The target is dihydrofolate reductase from unclassified Synechococcaceae.

Target sequence: MPDISAPEIVLIAAMTRSDRVIGCNGKLPWPPIPEDMERFKTRTLGHPVLMGGRTWREDLNQVPLPGRIHIVVSTQAVQVAEAKPEPIAFTSLEKALEWIHQQPWPRVYILGGGSIYTQTLPQADTLDLTLIEADYKGDIFFPAYEHLIGSQFYEAERQERQGFSFVIYRRIDQGSLK

Starting binder: MTYQELWNEVEEVFDNSENEEEVEIESYKLAEKLLEEYGVTLEEVLHVVDIYEEYIILGGDRR

Folding the sequences together gives this model.
Amino acid sequence: MPDISAPEIVLIAAMTRSDRVIGCNGKLPWPPIPEDMERFKTRTLGHPVLMGGRTWREDLNQVPLPGRIHIVVSTQAVQVAEAKPEPIAFTSLEKALEWIHQQPWPRVYILGGGSIYTQTLPQADTLDLTLIEADYKGDIFFPAYEHLIGSQFYEAERQERQGFSFVIYRRIDQGSLK
Amino acid sequence: MTYQELWNEVEEVFDNSENEEEVEIESYKLAEKLLEEYGVTLEEVLHVVDIYEEYIILGGDRR
């Protein structure tokens, strides 16, 4: 029997290009970018999403995104808005990722916040990024990743827009043991 | 009609609605108007409504 591959781990994020701001006081710091919102839904719909407890409680306000399984990593109790599907909860990111690797899913999207992105970056297979050209003040950042391009990741796709770009970086296959 | 223009129309629907039922009603009214004026279909309006709801959940404009 062929072995089932572990799910692709995809970090999906929108950030300022210059300093990697991803949020400010629990809000997106920039005005709505409709094409980015559409891309986010189109890419993630039908796939599980993983996030930290602060993102679940403060950004999503305990309201699940439709059509996606929610995996929440928090040391606090994980609750959901009334009449909504309950998320799958873990108190440890390590245990959540171990459990995910046993699942038959093609991929899982990591939604943040900054701590979750930082901790998952070493295992990321793909960075699915929206890079915003304007500067915005923020208090939450995507981890420094630029030094990994060329050594651990290669640029697989880039779509330029007015004021932002969609960029896909994929982890370089370093000759997995066969 | 451009995607940004349609987005702005849908934003008005959410700005003027108190709950999901009102959003649905006002979205159908918007679709009737825009079909007559611009040939925009109900499906196109409801697609943008879905994306706008996503934006709200992700920390956009709060109700």

All structures and binding outcomes described here were predicted by computation, and none was measured.

## Step 1: Trp7Phe and Ile51Asp

Consider Trp7Phe with Ile51Asp, a pair predicted to worsen binding relative to the reference (the best design so far, here the starting binder). In the binder's first helix, Trp7 had rested on target Pro32, Pro34 and Met37; in its third, Ile51 had lain against target Met37, Glu38 and Lys41. The variant could not be placed reliably. A smaller ring and a carboxylate beside Glu38 were both plausible liabilities.

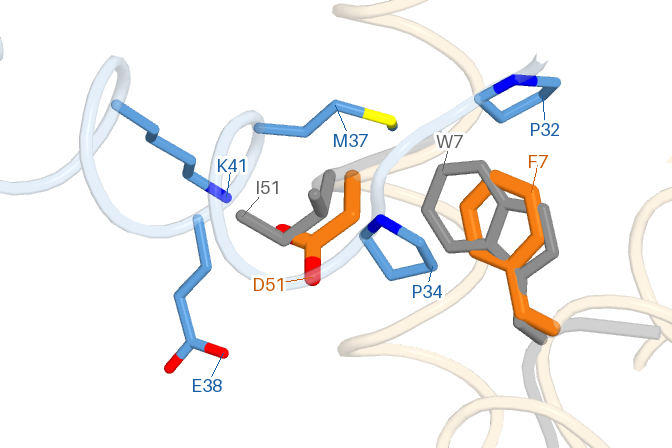
Trp7Phe and Ile51Asp near target Pro32, Pro34, Met37, Glu38 and Lys41, with old side chains gray, new ones orange and target residues blue. The close-ups each come from a single predicted structure, whose polar contacts are dashed; the text follows the consensus of the predictions, so the two can differ.

## Step 2: Gln4Glu

Gln4Glu was likely a wash for binding. Gln4, in the first helix, had only grazed target Pro34, and glutamate made no lasting contact. The position seemed too peripheral for the charge to matter, and the reference stood.

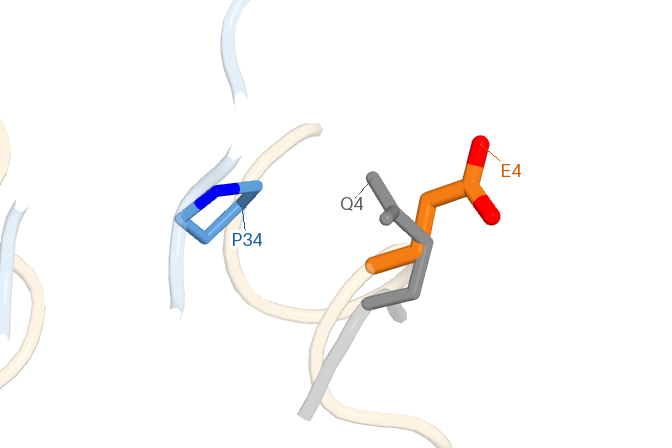
Gln4Glu beside target Pro34.

## Step 3: Trp7Val and Ile51Gln

Bearing Trp7Val and Ile51Gln, the binder was predicted to hold the target less strongly, and the pair was dropped. No dependable bound structure emerged. Valine offered little of the indole's broad face to the target prolines, while glutamine put a polar amide where isoleucine had covered target Met37. Either loss of nonpolar surface could have been responsible.

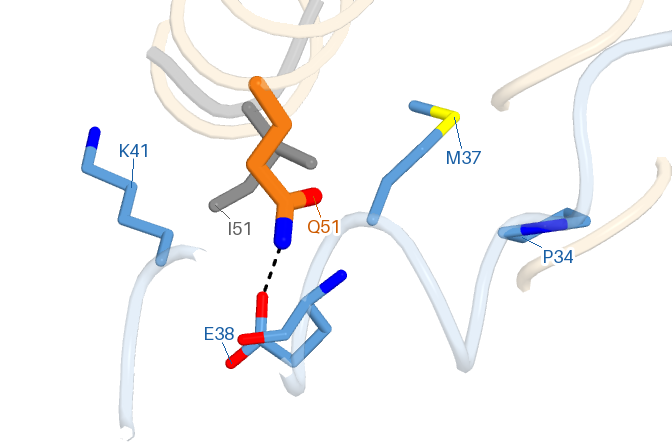
Ile51Gln with target Pro34, Met37, Glu38 and Lys41.

## Step 4: Glu54Gln and Leu58Phe

For Glu54Gln with Leu58Phe, the predicted outcome was a loss of affinity. In the third helix, Glu54 had lain against target Phe40, Lys41 and Leu65 and formed a salt bridge with Arg68, while Leu58 had touched Phe40 and Leu65. The substitutions removed a charge and added bulk at neighboring sites, but with the binding geometry uncertain, their effects could not be separated. Neither was kept.

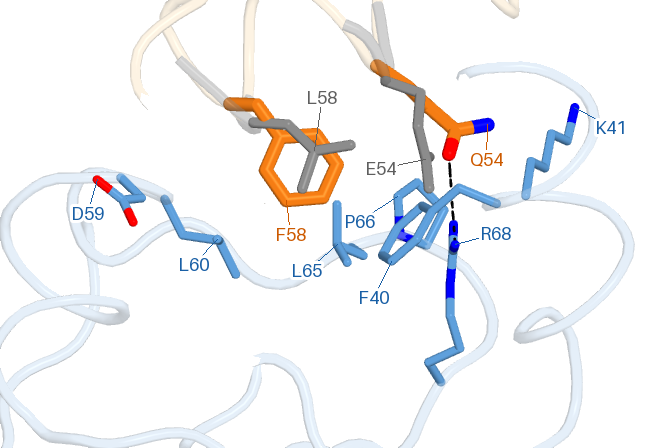
Glu54Gln and Leu58Phe among target Phe40, Lys41, Leu60, Leu65 and Arg68.

## Step 5: Gln4Asp and Asp50Glu

The variant with Gln4Asp and Asp50Glu likely bound on a par with the reference, which stayed in place. Position 4 still just brushed target Pro34. In the third helix, the longer Glu50 turned a glancing contact with target Lys41 into a salt bridge. Binder Glu54 also paired with Lys41 but left Phe40, and binder Asp61 paired with target Lys27. The new ion pairs brought no net gain, perhaps because water competes well for exposed charges.

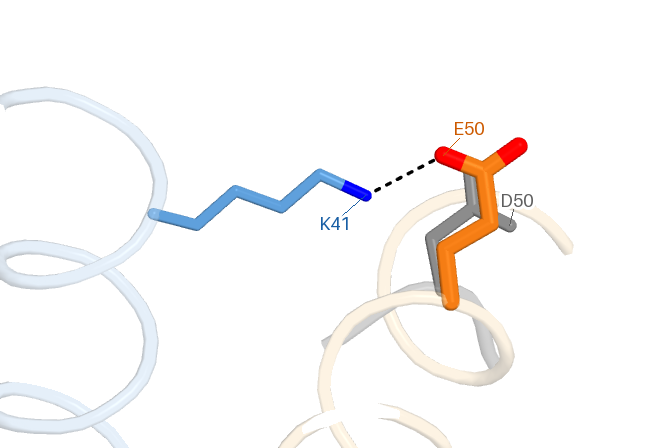
Asp50Glu beside target Lys41.

## Step 6: Leu58Phe

Leu58Phe alone was expected to leave the complex about as stable as before, and it was not adopted. The ring kept the contact with target Phe40 and exchanged Leu65 for Leu60, while binder Glu54 gained a salt bridge to target Lys41. One hydrophobic residue evidently substituted for another. This traced the loss in step 4 to Glu54Gln or to the combination.

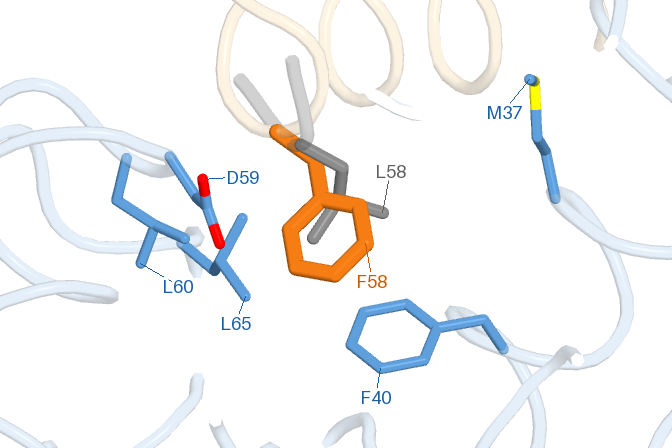
Leu58Phe among target Met37, Phe40, Asp59, Leu60 and Leu65.

## Step 7: Tyr55Leu and Ile57Glu

Consider Tyr55Leu with Ile57Glu, which tended to worsen predicted binding and was set aside. Both sites lay in the third helix, where Tyr55 had covered target Pro32 and Met37, and Ile57 had nestled against target Leu60, Val63 and Leu65. The variant had no well-defined placement. Losing the aromatic face or pressing a charge into an aliphatic patch could each explain the result.

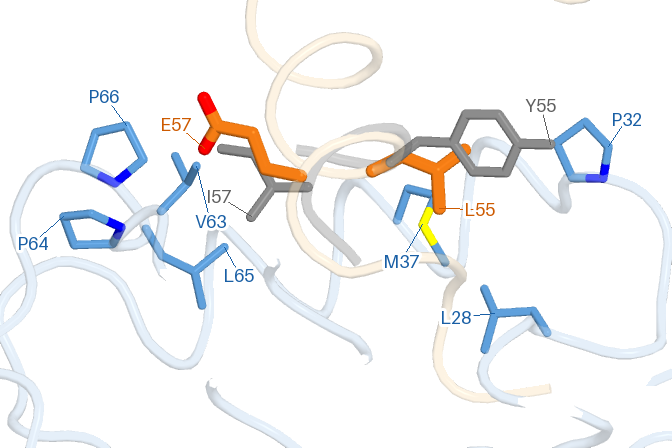
Ile57Glu and Tyr55Leu, laid onto the earlier design's pose, near target Pro32, Met37, Val63 and Leu65.

## Step 8: Tyr3Leu

Tyr3Leu was likely a large improvement in binding, and it became the reference. Tyr3, early in the first helix, had touched target Pro34 and hydrogen-bonded to Glu38. Leucine gave up that bond but fitted against Pro34, Glu35 and Glu38 on the target helix. Elsewhere, binder Glu54 gained a salt bridge to target Lys41 and left Phe40, and binder Ile51 lost contact with Lys41. A compact fit apparently outweighed the hydrogen bond; even glutamates offer methylene groups for a leucine to lean on.

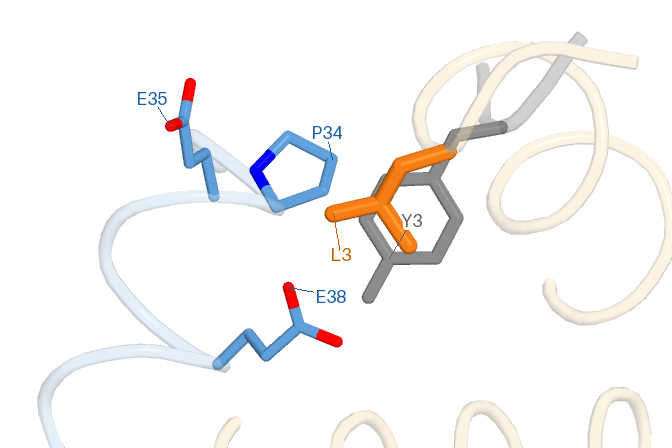
Tyr3Leu against target Pro34, Glu35 and Glu38.

## Step 9: Trp7Asp and Asp50Glu

Bearing Trp7Asp and Asp50Glu, the binder was modelled as binding far less strongly, and the reference stood. No trustworthy complex was obtained. Because Asp50Glu had been tolerated in step 5, suspicion fell on Trp7Asp, which replaced a large ring with a small charged group facing the nonpolar target residues Pro32, Pro34 and Met37.

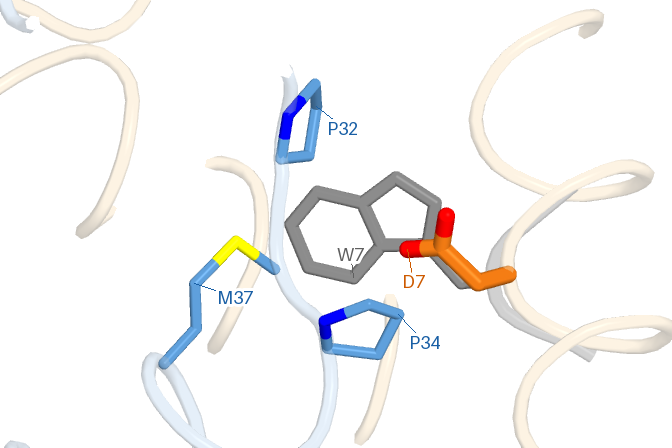
Trp7Asp near target Pro32, Pro34 and Met37.

## Step 10: Tyr55Phe and Ile57Lys

For Tyr55Phe with Ile57Lys, the prediction was a loss of affinity, and neither was retained. Phe55 preserved the contacts with target Pro32 and Met37. Lys57, however, gave up target Val63 and Leu65 and only skimmed Leu60 and Asn61, while binder Leu58 lost target Phe40. The contacts pointed to lysine as the likelier cause, its charge being ill suited to the aliphatic patch.

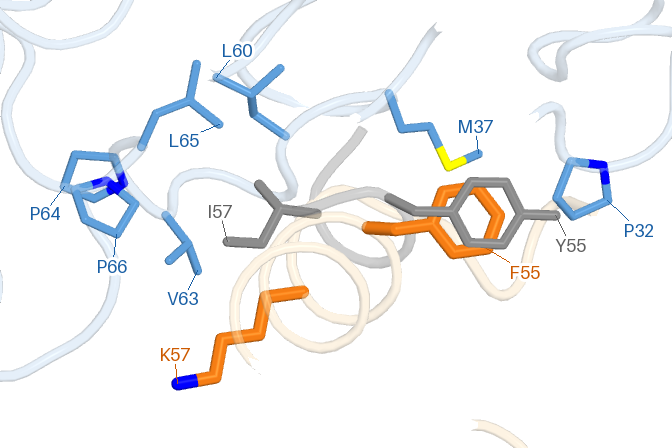
Ile57Lys and Tyr55Phe near target Pro32, Met37, Leu60, Val63 and Leu65.

## Step 11: Tyr55Trp and Ile57Met

With Tyr55Trp and Ile57Met, the binder was likely tighter than the reference and replaced it. Each new residue kept its predecessor's target partners: Pro32 and Met37 for Trp55, and Leu60, Val63 and Leu65 for Met57. Binder Gly59, in the loop after the third helix, gained a backbone-to-backbone hydrogen bond with target Leu28. Binder Ile51 regained Lys41, although Trp7 lost Met37 and Leu58 lost Leu65. A broader ring and a more flexible chain may together have seated the helix better.

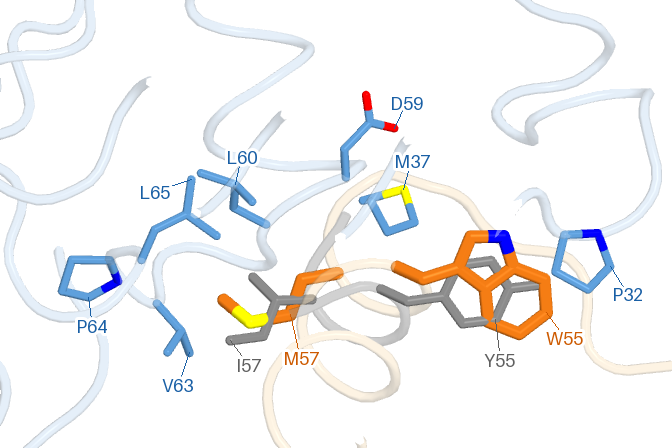
Ile57Met and Tyr55Trp against target Pro32, Met37, Leu60, Val63 and Leu65.

## Step 12: Asp15Asn and Trp55Tyr

Asp15Asn with Trp55Tyr was expected to weaken the complex, and the pair was discarded. Position 15, in the first helix, had no persistent target contact in either form. Tyr55 kept target Pro32 and Met37 and added Leu28; binder Trp7 regained Met37, and binder Asp61 formed a salt bridge with target Lys27. These added contacts did not account for the decline.

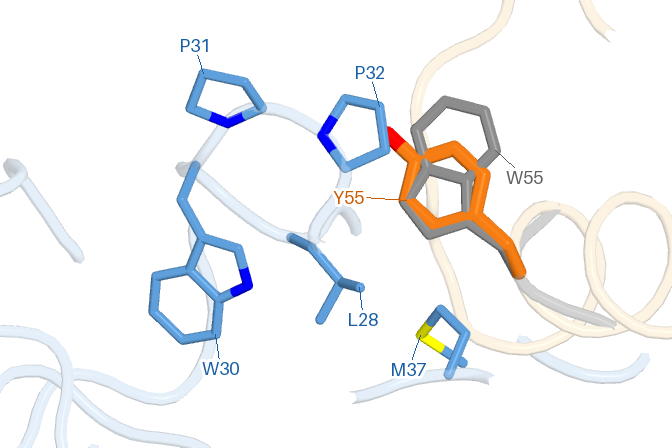
Trp55Tyr with target Leu28, Trp30, Pro31, Pro32 and Met37.

## Step 13: Trp55Tyr

Consider Trp55Tyr by itself, which also worsened predicted binding. Tyrosine again reached target Leu28 as well as Pro32 and Met37. The reversion sufficed for a loss without Asp15Asn and showed that tryptophan was preferred alongside Met57, so Trp55 stayed. How fully the ring covered Pro32 and Met37 may have mattered more than how many residues it reached.

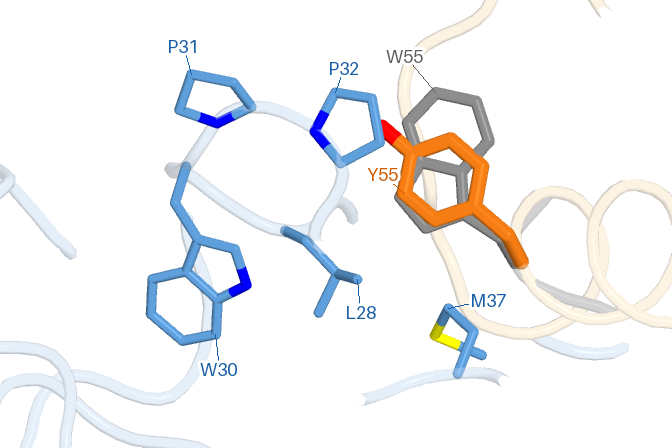
The single substitution Trp55Tyr near target Leu28, Pro32 and Met37.

## Step 14: Glu54Thr and Asp61Glu

Glu54Thr with Asp61Glu was likely an improvement in affinity, and both were carried forward. Position 54 surrendered its salt bridges to target Lys41 and Arg68 and its contact with Leu65, and threonine settled against Met37 and Phe40. Binder His47, in the third helix, now touched and hydrogen-bonded to Lys41, and Trp7 regained Met37. In the binder's loop, Asp61 had grazed target Lys27 and Leu28; Glu61 grazed only Lys27. Threonine's nonpolar fit seemed the likelier source of the gain, though neither substitution was tried alone.

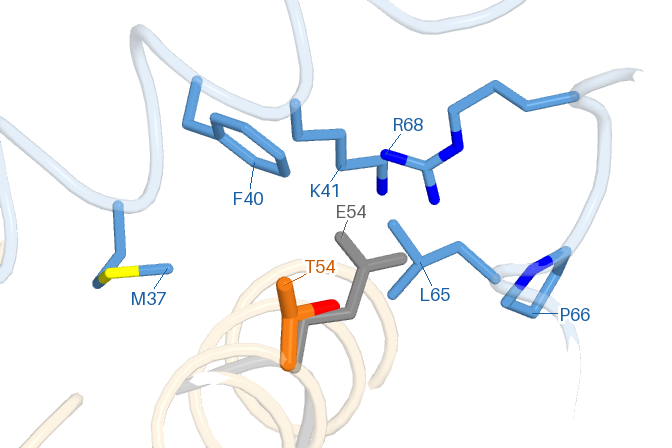
Glu54Thr among target Met37, Phe40, Lys41, Leu65 and Arg68.

## Step 15: His47Glu and Trp55Ala

Bearing His47Glu and Trp55Ala, the binder was predicted to bind far more weakly, and both were rejected. Its position on the target was unresolved. His47 had hydrogen-bonded to target Glu38 and Lys41, and a glutamate there risked repelling Glu38. Alanine removed the ring that had covered target Pro32 and Met37. Either could have been costly.

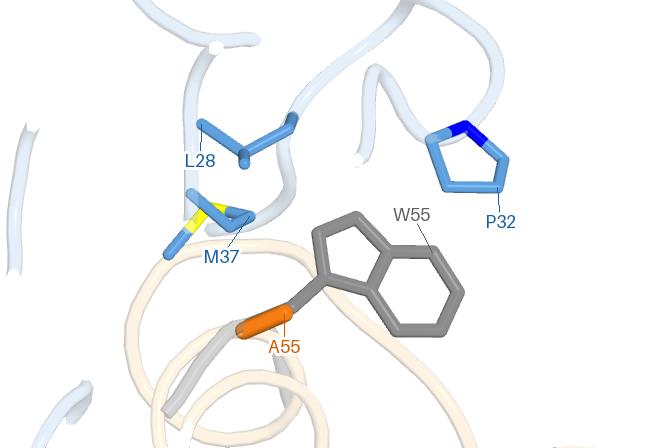
Trp55Ala, laid onto the earlier design's pose, near target Leu28, Pro32 and Met37.

## Step 16: Gln4Met and Leu58Ser

For Gln4Met with Leu58Ser, the computed outcome was a large loss of affinity, leaving the reference unchanged. Gln4 had by now come to rest on target Pro34, and Leu58 lay on Phe40. The variant yielded no reliable binding geometry. Position 4 had tolerated earlier substitutions, so the small, polar serine facing Phe40 was the more probable cause, though it was not isolated.

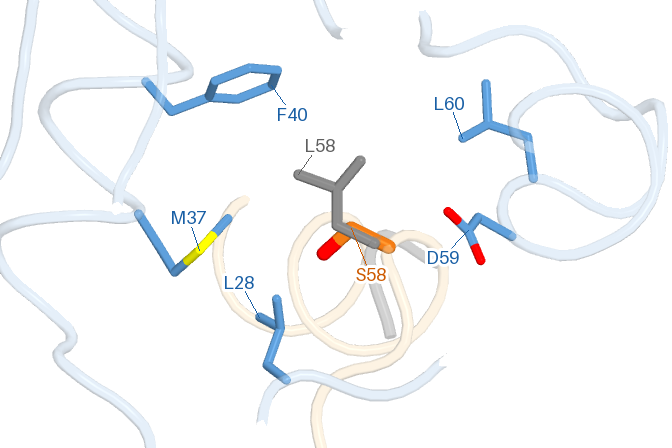
Leu58Ser, laid onto the earlier design's pose, near target Met37, Phe40 and Leu60.

## Step 17: Met57Phe

With Met57Phe, the binder was likely far looser than the reference, and methionine was kept. Met57 had fitted against target Leu60, Val63 and Leu65, whereas phenylalanine only brushed Asp59, Leu60 and Leu65. Binder Leu58 gained target Met37 as Thr54 lost it. Hydrophobicity alone was apparently insufficient, since the rigid ring seemed unable to follow a surface that suited aliphatic chains.

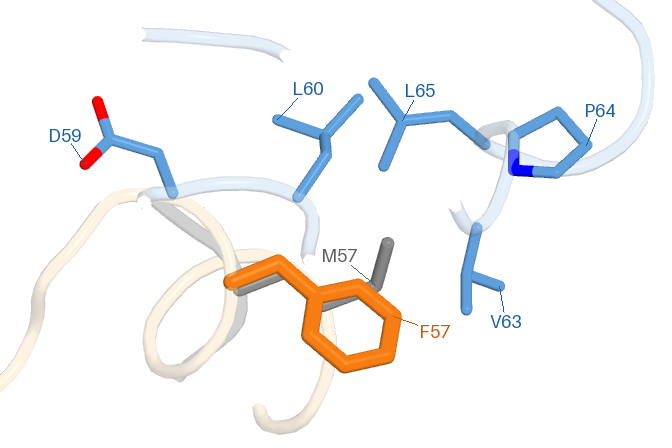
Met57Phe near target Asp59, Leu60, Val63, Pro64 and Leu65.

## Step 18: Leu3Phe

Leu3Phe was expected to weaken the complex greatly, and leucine remained. The variant could not be positioned with confidence. Phenylalanine may have been too bulky for leucine's place against target Pro34, Glu35 and Glu38, while also lacking the hydroxyl with which the original tyrosine could bond to Glu38.

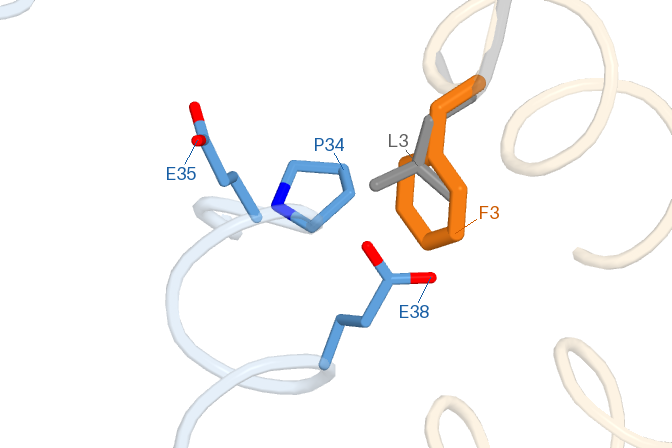
Leu3Phe, laid onto the earlier design's pose, beside target Pro34, Glu35 and Glu38.

## The final design

The best design was that of step 14, carrying Tyr3Leu, Glu54Thr, Tyr55Trp, Ile57Met and Asp61Glu. It was predicted to bind far better than the starting binder, with a confidently modelled interface.

Final binder: MTLQELWNEVEEVFDNSENEEEVEIESYKLAEKLLEEYGVTLEEVLHVVDIYETWIMLGGERR

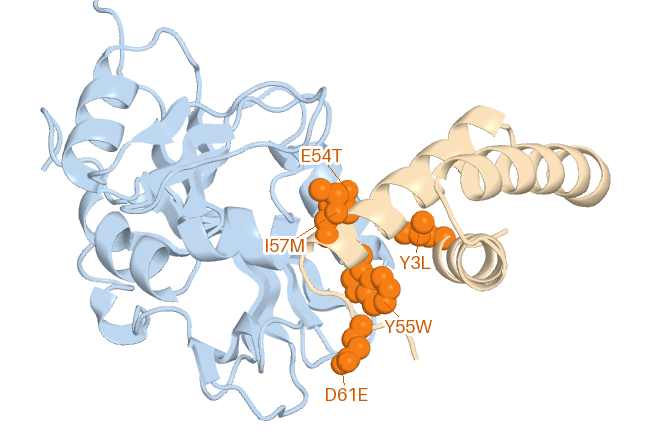
The final complex, with the target pale blue, the binder pale orange and side chains that differ from the start as orange spheres.

## What the target wants

The predictions favored closely fitted, mostly nonpolar side chains on the binder's first and third helices. Leucine was preferred at position 3, against target Pro34, Glu35 and Glu38. Tryptophan suited positions 7 and 55, over the patch around target Pro32 and Met37, with Ile51 alongside. Position 57 called for an aliphatic chain, such as methionine or isoleucine, against target Leu60, Val63 and Leu65, and position 58 for leucine or phenylalanine against Phe40. Threonine at 54, introduced with Glu61, fitted target Met37 and Phe40. His47, Asp50 and the Gly59 backbone supplied polar contacts with target Glu38, Lys41 and Leu28.

The predictions disfavored aromatic rings at 3 and phenylalanine at 57. Charges at 57, smaller residues at 7 or 55, and polar ones at 51 or 58 also appeared only in variants predicted to bind more weakly, though mostly as members of pairs. Additional salt bridges offered no dependable gain.